# Mutation by Mutation: A Nanobody on a Chloramphenicol Phosphotransferase-like Protein

The target is a chloramphenicol phosphotransferase-like protein from the *Colletotrichum graminicola* species complex, possibly a single domain of it. The binder is a nanobody of 115 residues.

Target sequence: MPFFIYINGFPGVGKLTVAKDVCKLIQGSRVFHNHLVIDPVAAMLDRGSEGYDELRAEFRRHALHVIATRPELEDTAFIFTDSRESSAQGSTGVKDYQRAAEVRGVPFISIILHCKLDENLRRLEGRNRGNESGRSTKLIDGKILRRVRENEEVFRCGGELELELDITDMKPSEAARVIVHHAYTMASKKREVPSPRRSQDLSVL
Starting nanobody sequence: QVQLVESGGALVQPGGSLRLSCAASGFTVSRNYMRWYRQAPGKEREWVAGMLGRTGFISYEDSVKGRFTISRDDARNTVYLQMNSLKPEDTAVYYCNVQGRDSYWGQGTQVTVSS

Here is the predicted structure of the unmutated complex.
């Protein structure tokens, strides 16, 4: 049974690395990371300019429409990565992915990856230095990341399908194995309504 | 508030067995990703075993497979590490860890395997 995996978290925590390891463990799956939408738009418009966010949303929605409706993709598990905060704008972006899963009729498995600030900064700086070429654009520097982390929270879908992991001291392969096991377990429960008694122990997370 | 308290560490001879306990409060062990780590003197912490009870996920570091067993007691909200066929290289401080939005560690318990 296919499903969608949506990996959310602050920039630089290692989402794409984990997504690629997840992809290796799920035969026939595909990674669709957020830069596949961002980079074409950034090649046309400066970030923060008028119309940038609207064009980005149009590209995202068109790609998700293809993913949700093309018959040849109906058995493909898609693994998305994104950085979405708990704002109206952030939640709107996540809802587009949730809607795509609903249209396809597959479970939406939400994963939130966390990383302690110092390690997040180290990973962000290492990624920026090692990835100067290609179509990937640098998103933020360390000062911007600190501000974002101080003022924003990662968007949470909630419910039993959502799993949160702190990957500061966790190898990407360990994270991927936990995520894949979680996804298959939750997909076997596809017909179940999300539990109204979602754990009060979220304070630990 | 989250607390993890490890116990059961001791001095044992090679080939011996120990059972470590990790008593948890402030959260439910069965609903969270629980790990055992160890740190030998002068080395970095290394992962030993992990468990996510609500999905049945269990995994071990290769050098301890077949010798160590992670388990839990939901009534006592406690995670265990049964260590059999202990070797001198298993000497370390053993830490319990819970994963989620953040990562919490216990204070550790010393295991020493020596003649």
């Amino acid at each position: 049974m296919p499903f969608f995996i949506y990996i959310n978290g602050f920039p630089g925590v290692g989402k794409l690395t984990v997504a690629k390891d997840v992809c290796k463990l799920i035969q026939g799956s595909r990674v669709f990371h957020n830069h596949l939408v961002i980079d074409p738009v950034a090649a046309m418009l400066d970030r923060g300019s008028e119309g940038y966010d609207e064009l980005r949303a149009e590209f995202r929605r068109h790609a998700l429409h293809v993913i949700a409706t093309r018959p040849e993709l109906e058995d493909t598990a898609f693994i998305f990565t994104d950085s979405r905060e708990s704002s109206a704008q952030g939640s709107t972006g996540v809802k587009d992915y949730q809607r795509a899963a609903e249209v396809r009729g597959v479970p939406f498995i939400s994963i939130i990856l966390h990383c302690k600030l110092d390690e997040n900064l180290r990973r962000l700086e290492g990624r920026n230095r090692g990835n100067e070429s290609g179509r990937s654009t640098k998103l933020i520097d360390g000062k911007i990341l600190r501000r974002v982390r101080e003022n924003e929270e990662v968007f949470r879908c909630g419910g039993e399908l959502e799993l949160e992991l702190d990957i500061t001291d966790m190898k990407p392969s360990e994270a991927a194995r936990v995520i894949v096991h979680h996804a298959y377990t939750m997909a076997s429960k596809k017909r179940e309504v999300p539990s109204p008694r979602r754990s009060q122990d979220l304070s630990v997370l | 508030q989250v607390q993890l308290v490890e116990s059961g560490g001791a001095l044992v001879q090679p080939g011996g067995s120990l059972r470590l306990s990790c008593a948890a409060s402030g959260f439910t062990v069965s609903r969270n990703y629980m790990r055992w780590y160890r740190q030998a003197p002068g080395k970095e912490r290394e992962w030993v075993a992990g468990m996510l009870g609500r999905t049945g996920f269990i995994s071990y570091e290769d050098s301890v497979k077949g010798r160590f067993t992670i388990s839990r007691d939901d009534a006592r909200n406690t995670v265990y590490l049964q260590m059999n066929s202990l070797k001198p290289e298993d000497t370390a401080v053993y830490y319990c860890n819970v994963q989620g939005r953040d990562s919490y560690w216990g204070q550790g318990t010393q295991v020493t395997v020596s003649s």

Both chains are numbered sequentially from their first residue. Every structure and every outcome described here was computed, by predicting the complex and scoring its interface; nothing was measured.

## The site

The nanobody sat on a mixed surface of the target. Helical residues E174, R177, V178, H181, H182, T185 and M186 formed one side. A strand running through L163, E164, L165 and D166 formed another, with H114 nearby. Loop residues K116, R156, D169 and M170 and the tail end of the chain, D201 to L205, completed it. The surface therefore offered acids, bases, histidines and greasy patches close together.

In the starting design, CDR1 residues Y33 and R35 both engaged target E174, and Y33 also lay against L165, M170 and V178. In CDR2, R54 hydrogen-bonded to the backbone of E162, T55 and F57 covered the helix around H181, and S59 hydrogen-bonded to R177. In CDR3, Q99 and G100 met D166, R101 formed a salt bridge with E164, and D102 formed one with K116.

Each mutant below was compared with the working design, meaning the best design up to that point.

## 1. T28L + L52R

This mutant changed T28 in CDR1 and L52 in CDR2. The modelled interface deteriorated badly, and the starting design remained the working design.

T28 had no steady contact with the target, while L52 lightly touched target L163 and V178. With both mutations in place, the prediction no longer settled on a reliable placement, so the new contacts cannot be read. Putting a charged arginine beside two greasy target residues may have contributed, but the pair was not separated.

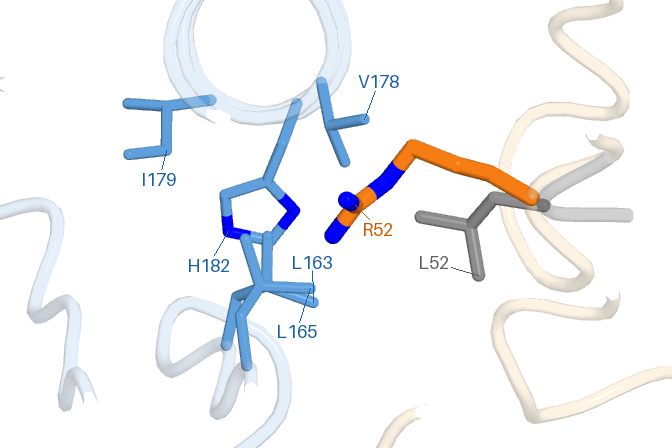
Close-up of L52R, laid onto the earlier design's pose, with the old side chain in gray, the new one in orange and target residues, including L163 and V178, in blue. These views use one predicted model apiece and draw its polar contacts as dashes; the text counts only contacts that most of the models share.

## 2. F27Y + R54Y

Here F27 in CDR1 and R54 in CDR2 both became tyrosine. The modelled interface improved, and this mutant became the working design.

Residue 27 had no steady target contact before or after. At position 54, the arginine's hydrogen bond to the backbone of target E162 gave way to a tyrosine that hydrogen-bonded to H182 and lay against H182 and M186. The pose also shifted: T55 exchanged its hydrogen bond to H181 for packing, while G100 lost its backbone pairing with D166 and R101 its salt bridge with E164. An aromatic side chain with a polar group plausibly suits a histidine next to a methionine, although the two mutations were made together.

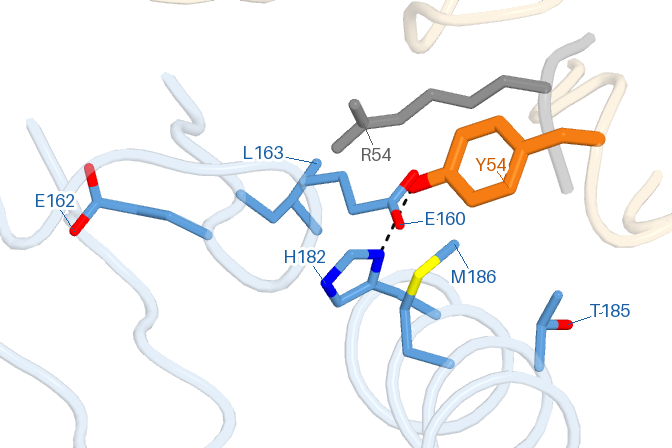
Close-up of R54Y, with target residues including H182 and M186.

## 3. R101G

A single mutation replaced R101, in CDR3, with glycine. The modelled interface deteriorated sharply, so the working design was kept.

R101 had been resting against target R156 and E164, with its positive charge uncomfortably near that of R156. Glycine removed the whole side chain, and the prediction lost any dependable pose. The likely inference is that what the arginine contributed here outweighed the unfavorable charge beside it.

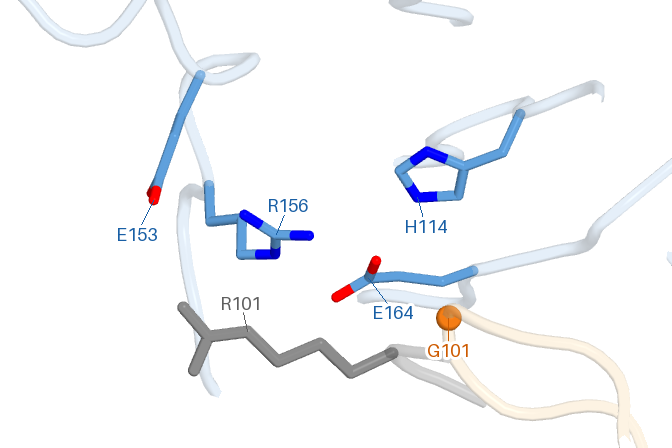
Close-up of R101G, with target residues including R156 and E164.

## 4. Y54P + S59H

Two CDR2 positions changed: Y54 to proline and S59 to histidine. The modelled interface became far worse, and neither mutation was carried forward.

P54 lost the tyrosine's contacts with target H182 and M186, keeping only a faint touch on K189. H59 lost the hydrogen bond to R177 and leaned on E174 instead. Y33 no longer packed against E174, nor F57 against R177. S103 gained a backbone hydrogen bond to D166, which did not make up the difference. Proline has neither an aromatic ring nor a polar side-chain group to replace what tyrosine offered, but the share of the damage due to each mutation is unknown.

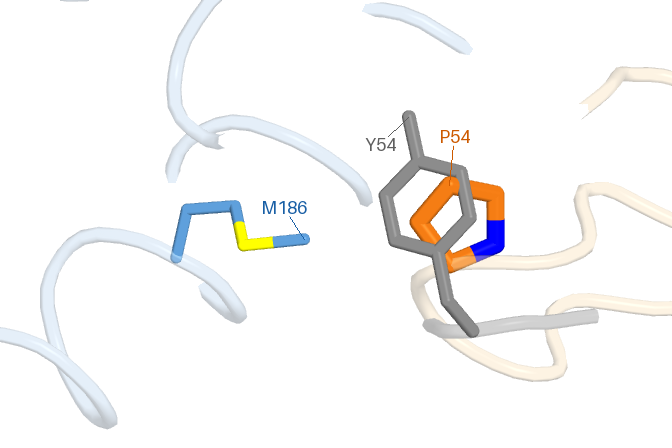
Close-up of Y54P, with the old binder laid onto the new pose and target residue M186 shown.

## 5. S59D

At position 59 in CDR2, serine became aspartate. The modelled interface improved, and S59D joined the working design.

S59 had hydrogen-bonded to target R177; D59 formed a salt bridge with the same residue. This was a single mutation, so the gain belongs to it. The probable reason is simple: a negative charge is a better partner for arginine than a neutral hydroxyl.

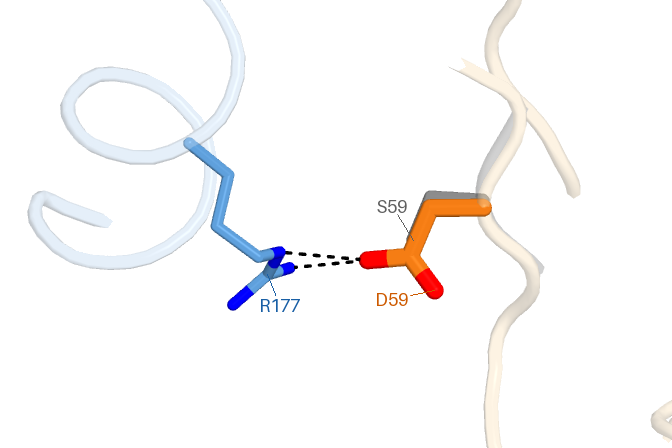
Close-up of S59D, with target residue R177.

## 6. R31N + N32R

These neighboring CDR1 mutations moved the arginine along by one residue. The modelled interface held about level, and the working design stayed as it was.

R31 had only grazed target E160, and N31 made no steady contact. Position 32 had none before or after. Elsewhere, Q99 gained packing against L165, while framework residue R45 lost a salt bridge with D169. With so little contact at either mutated position, a small effect is unsurprising.

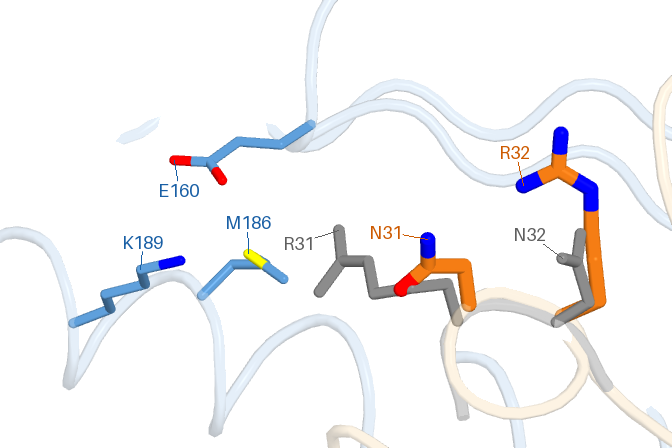
Close-up of R31N and N32R, with target residues E160, M186 and K189.

## 7. Y33V + R101Y

This mutant placed valine at Y33 in CDR1 and tyrosine at R101 in CDR3. The modelled interface collapsed, and the working design was retained.

Y33 had packed against target L165, M170, E174 and V178 and hydrogen-bonded to E174. R101 had lain against R156. Neither replacement could be placed with confidence, so there are no new contacts to compare. Valine is smaller and cannot hydrogen-bond through its side chain, which may have hurt, but the two mutations cannot be told apart here.

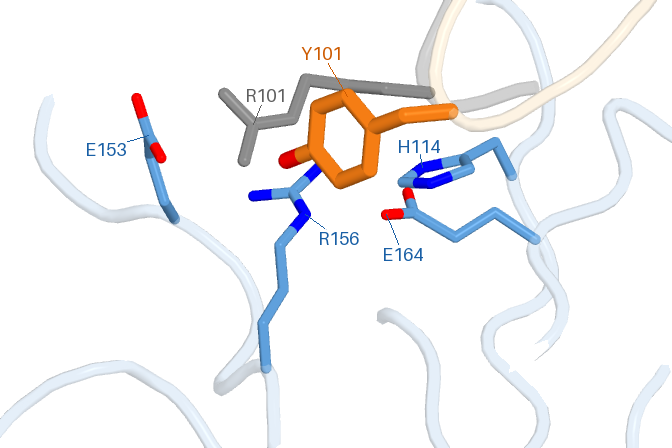
Close-up of R101Y, laid onto the earlier design's pose, with target residues including R156 and E164.

## 8. N32R

This time N32R was made alone. There was no real change in the modelled interface, and the mutation was not adopted.

Residue 32 still had no steady target contact, and the R45 salt bridge with D169 disappeared again. That loss therefore accompanied N32R even without R31N, yet it cost little in the prediction. The contacts do not explain why.

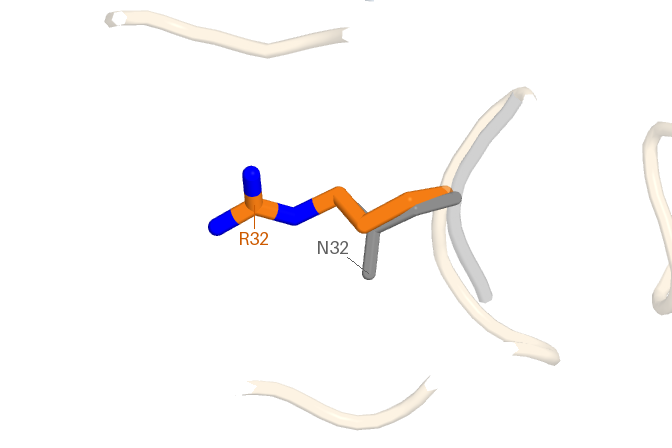
Close-up of N32R, with no target residue close enough to be drawn.

## 9. G53A

In CDR2, G53 became alanine. The modelled interface was essentially unchanged, and the working design stood.

Neither glycine nor alanine touched the target steadily, and no other contact changed. One extra methyl group facing no partner would be expected to matter little.

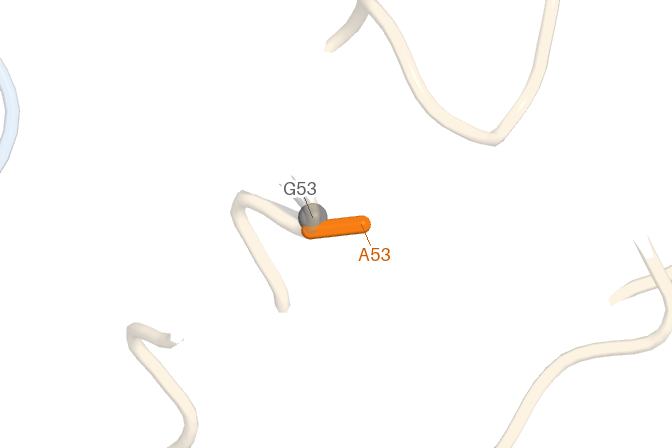
Close-up of G53A, with no target residue close enough to be drawn.

## 10. R35Y + R101T

Two arginines were replaced: R35 in CDR1 by tyrosine and R101 in CDR3 by threonine. The modelled interface deteriorated greatly, and the working design did not change.

R35 had formed a salt bridge with target E174, and R101 had packed against R156. The mutant had no trustworthy pose. Both mutations removed a positive charge from a binder surface facing target acids, a plausible source of trouble, though the blame cannot be divided.

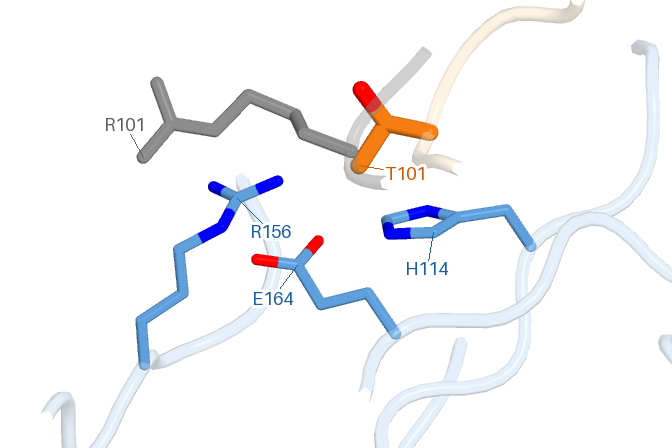
Close-up of R101T, laid onto the earlier design's pose, with target residues H114, R156 and E164.

## 11. Y54L

Y54 in CDR2 became leucine, with nothing else altered. The modelled interface fell a long way, so tyrosine stayed.

The leucine kept only slight contact with target M186 and K189, and the hydrogen bond to H182 was gone. T55 recovered its hydrogen bond to H181 and now packed against H182, and G100 regained its backbone pairing with D166. Those gains did not rescue the mutant. Greasiness alone seems not to replace tyrosine's combination of ring and polar group.

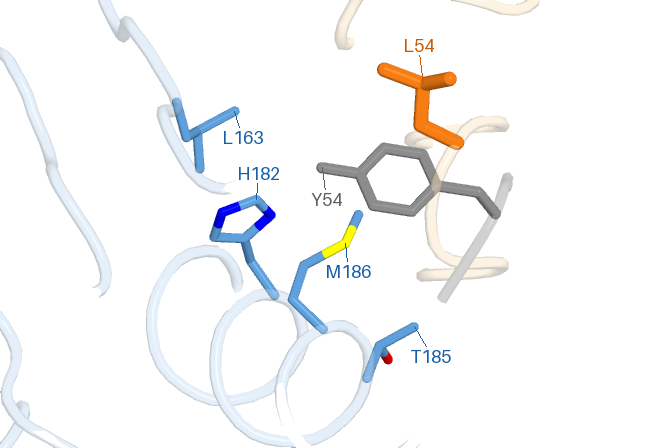
Close-up of Y54L, with target residues including H182 and M186.

## 12. Y27F + Q99V

Y27 in CDR1 returned to the original phenylalanine, and Q99 in CDR3 became valine. The modelled interface improved, and both mutations entered the working design.

F27 now lay against target L205, where Y27 had made no steady contact. Q99 had hydrogen-bonded to the backbone of D166; V99 gave that up but packed against L165, D166 and M170. G100 paired with D166 through the backbone, R101 reached H114, and D102 formed a salt bridge with K116. Y33 lost its packing on L165, and S103 its packing on D166. Greasy side chains meeting L165, M170 and L205 offer a reasonable explanation, but the contribution of each mutation was not isolated.

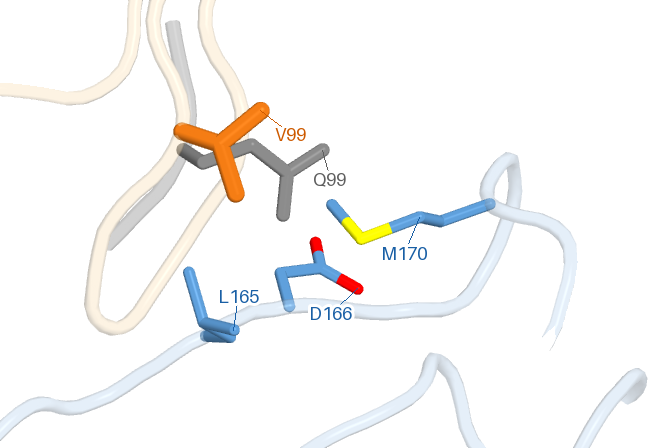
Close-up of Q99V, with target residues L165, D166 and M170.

## 13. R101K

R101 in CDR3 became lysine, which preserves the positive charge. The modelled interface was about as good as before, and arginine was kept.

In the working design, R101 packed against target H114, R156 and E164, formed a salt bridge with E164 and paired with L205 through the backbone. K101 retained the backbone pairing and the packing on H114 and E164, but not the salt bridge or the packing on R156. A long, positively charged side chain appears to be enough here.

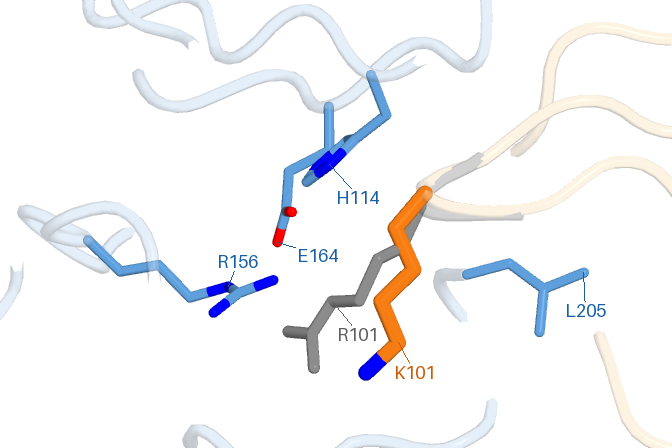
Close-up of R101K, with target residues H114, R156, E164 and L205.

## 14. Y33F + Y104G

Y33 in CDR1 lost its hydroxyl by becoming phenylalanine, and Y104 in CDR3 became glycine. The modelled interface deteriorated heavily, and both tyrosines remained.

F33 still packed against target M170, E174 and V178, but without the hydrogen bond to E174. G104 lost the contact Y104 had made with L205, and framework residue W47 no longer packed on E174. A lost polar contact and a lost aromatic contact could each matter; this mutant cannot say which mattered more.

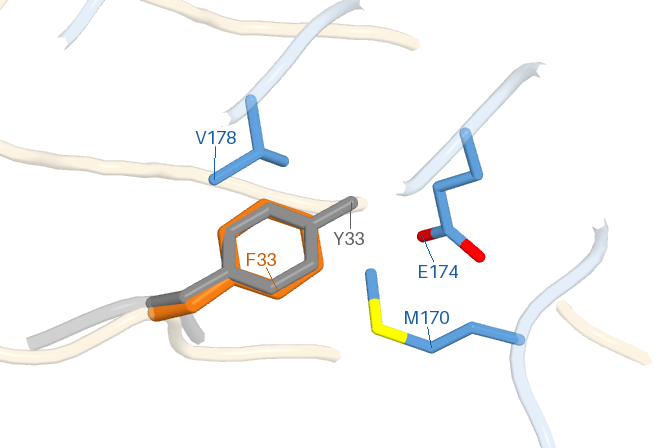
Close-up of Y33F, with target residues M170, E174 and V178.

## 15. G100I

The CDR3 glycine G100 became isoleucine. The modelled interface became much worse, and the mutation was rejected.

G100 had paired with target D166 backbone to backbone. I100 lost that pairing and made only marginal contact with E164. R35 lost its hydrogen bond to the backbone of D169, V99 its packing on M170, and R101 its packing on H114; Y37 gained packing on D169. The added bulk probably disturbed the close approach of the two chains.

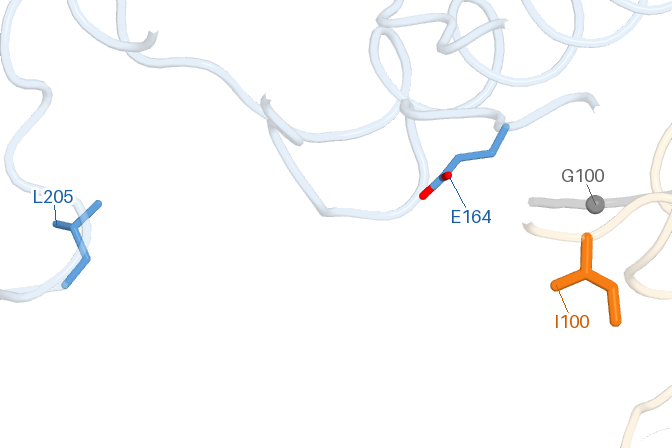
Close-up of G100I, with target residues E164 and L205.

## The final design

The best design was the one reached with Y27F + Q99V. Compared with the start, it carries R54Y, S59D and Q99V; position 27 is phenylalanine again. Its modelled interface was far better than the starting one, and the predicted pose was confident.

Final nanobody sequence: QVQLVESGGALVQPGGSLRLSCAASGFTVSRNYMRWYRQAPGKEREWVAGMLGYTGFIDYEDSVKGRFTISRDDARNTVYLQMNSLKPEDTAVYYCNVVGRDSYWGQGTQVTVSS

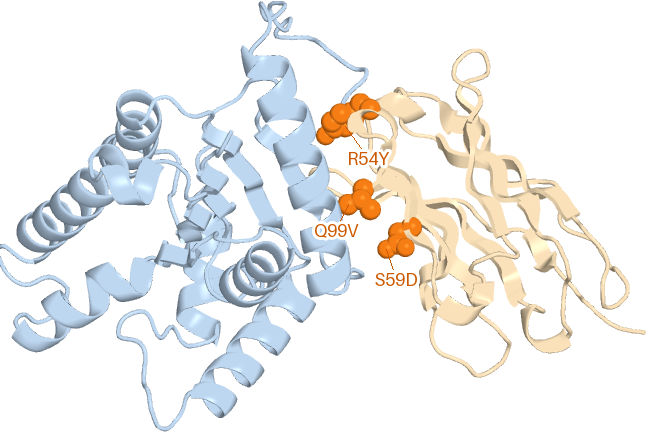
The whole final complex, with the target in pale blue, the binder in pale orange and the side chains that differ from the start as orange spheres.

## What this target wants from a binder

The predictions favor a tyrosine at 54, facing target H182 and M186: leucine alone failed there, and proline failed alongside another mutation. At 59 they favor a negative charge for R177, since aspartate improved on serine. At 101 they favor a long, positive side chain near E164. Lysine matched arginine, glycine failed alone, and tyrosine and threonine failed in combinations.

Position 100 should stay glycine, to keep the backbone pairing with D166. A small greasy residue at 99 looks favorable against L165 and M170, though it was tested only together with Y27F. Y33, R35 and Y104 are best left alone, with less certainty, because each was changed only alongside another residue.

G53A was neutral, as was N32R. In the final model, however, R31 and N32 contact the target's tail, so their earlier tolerance may no longer hold. Above all, avoid stripping away the aromatic, charged or backbone contacts that meet H182, R177, E164 and D166.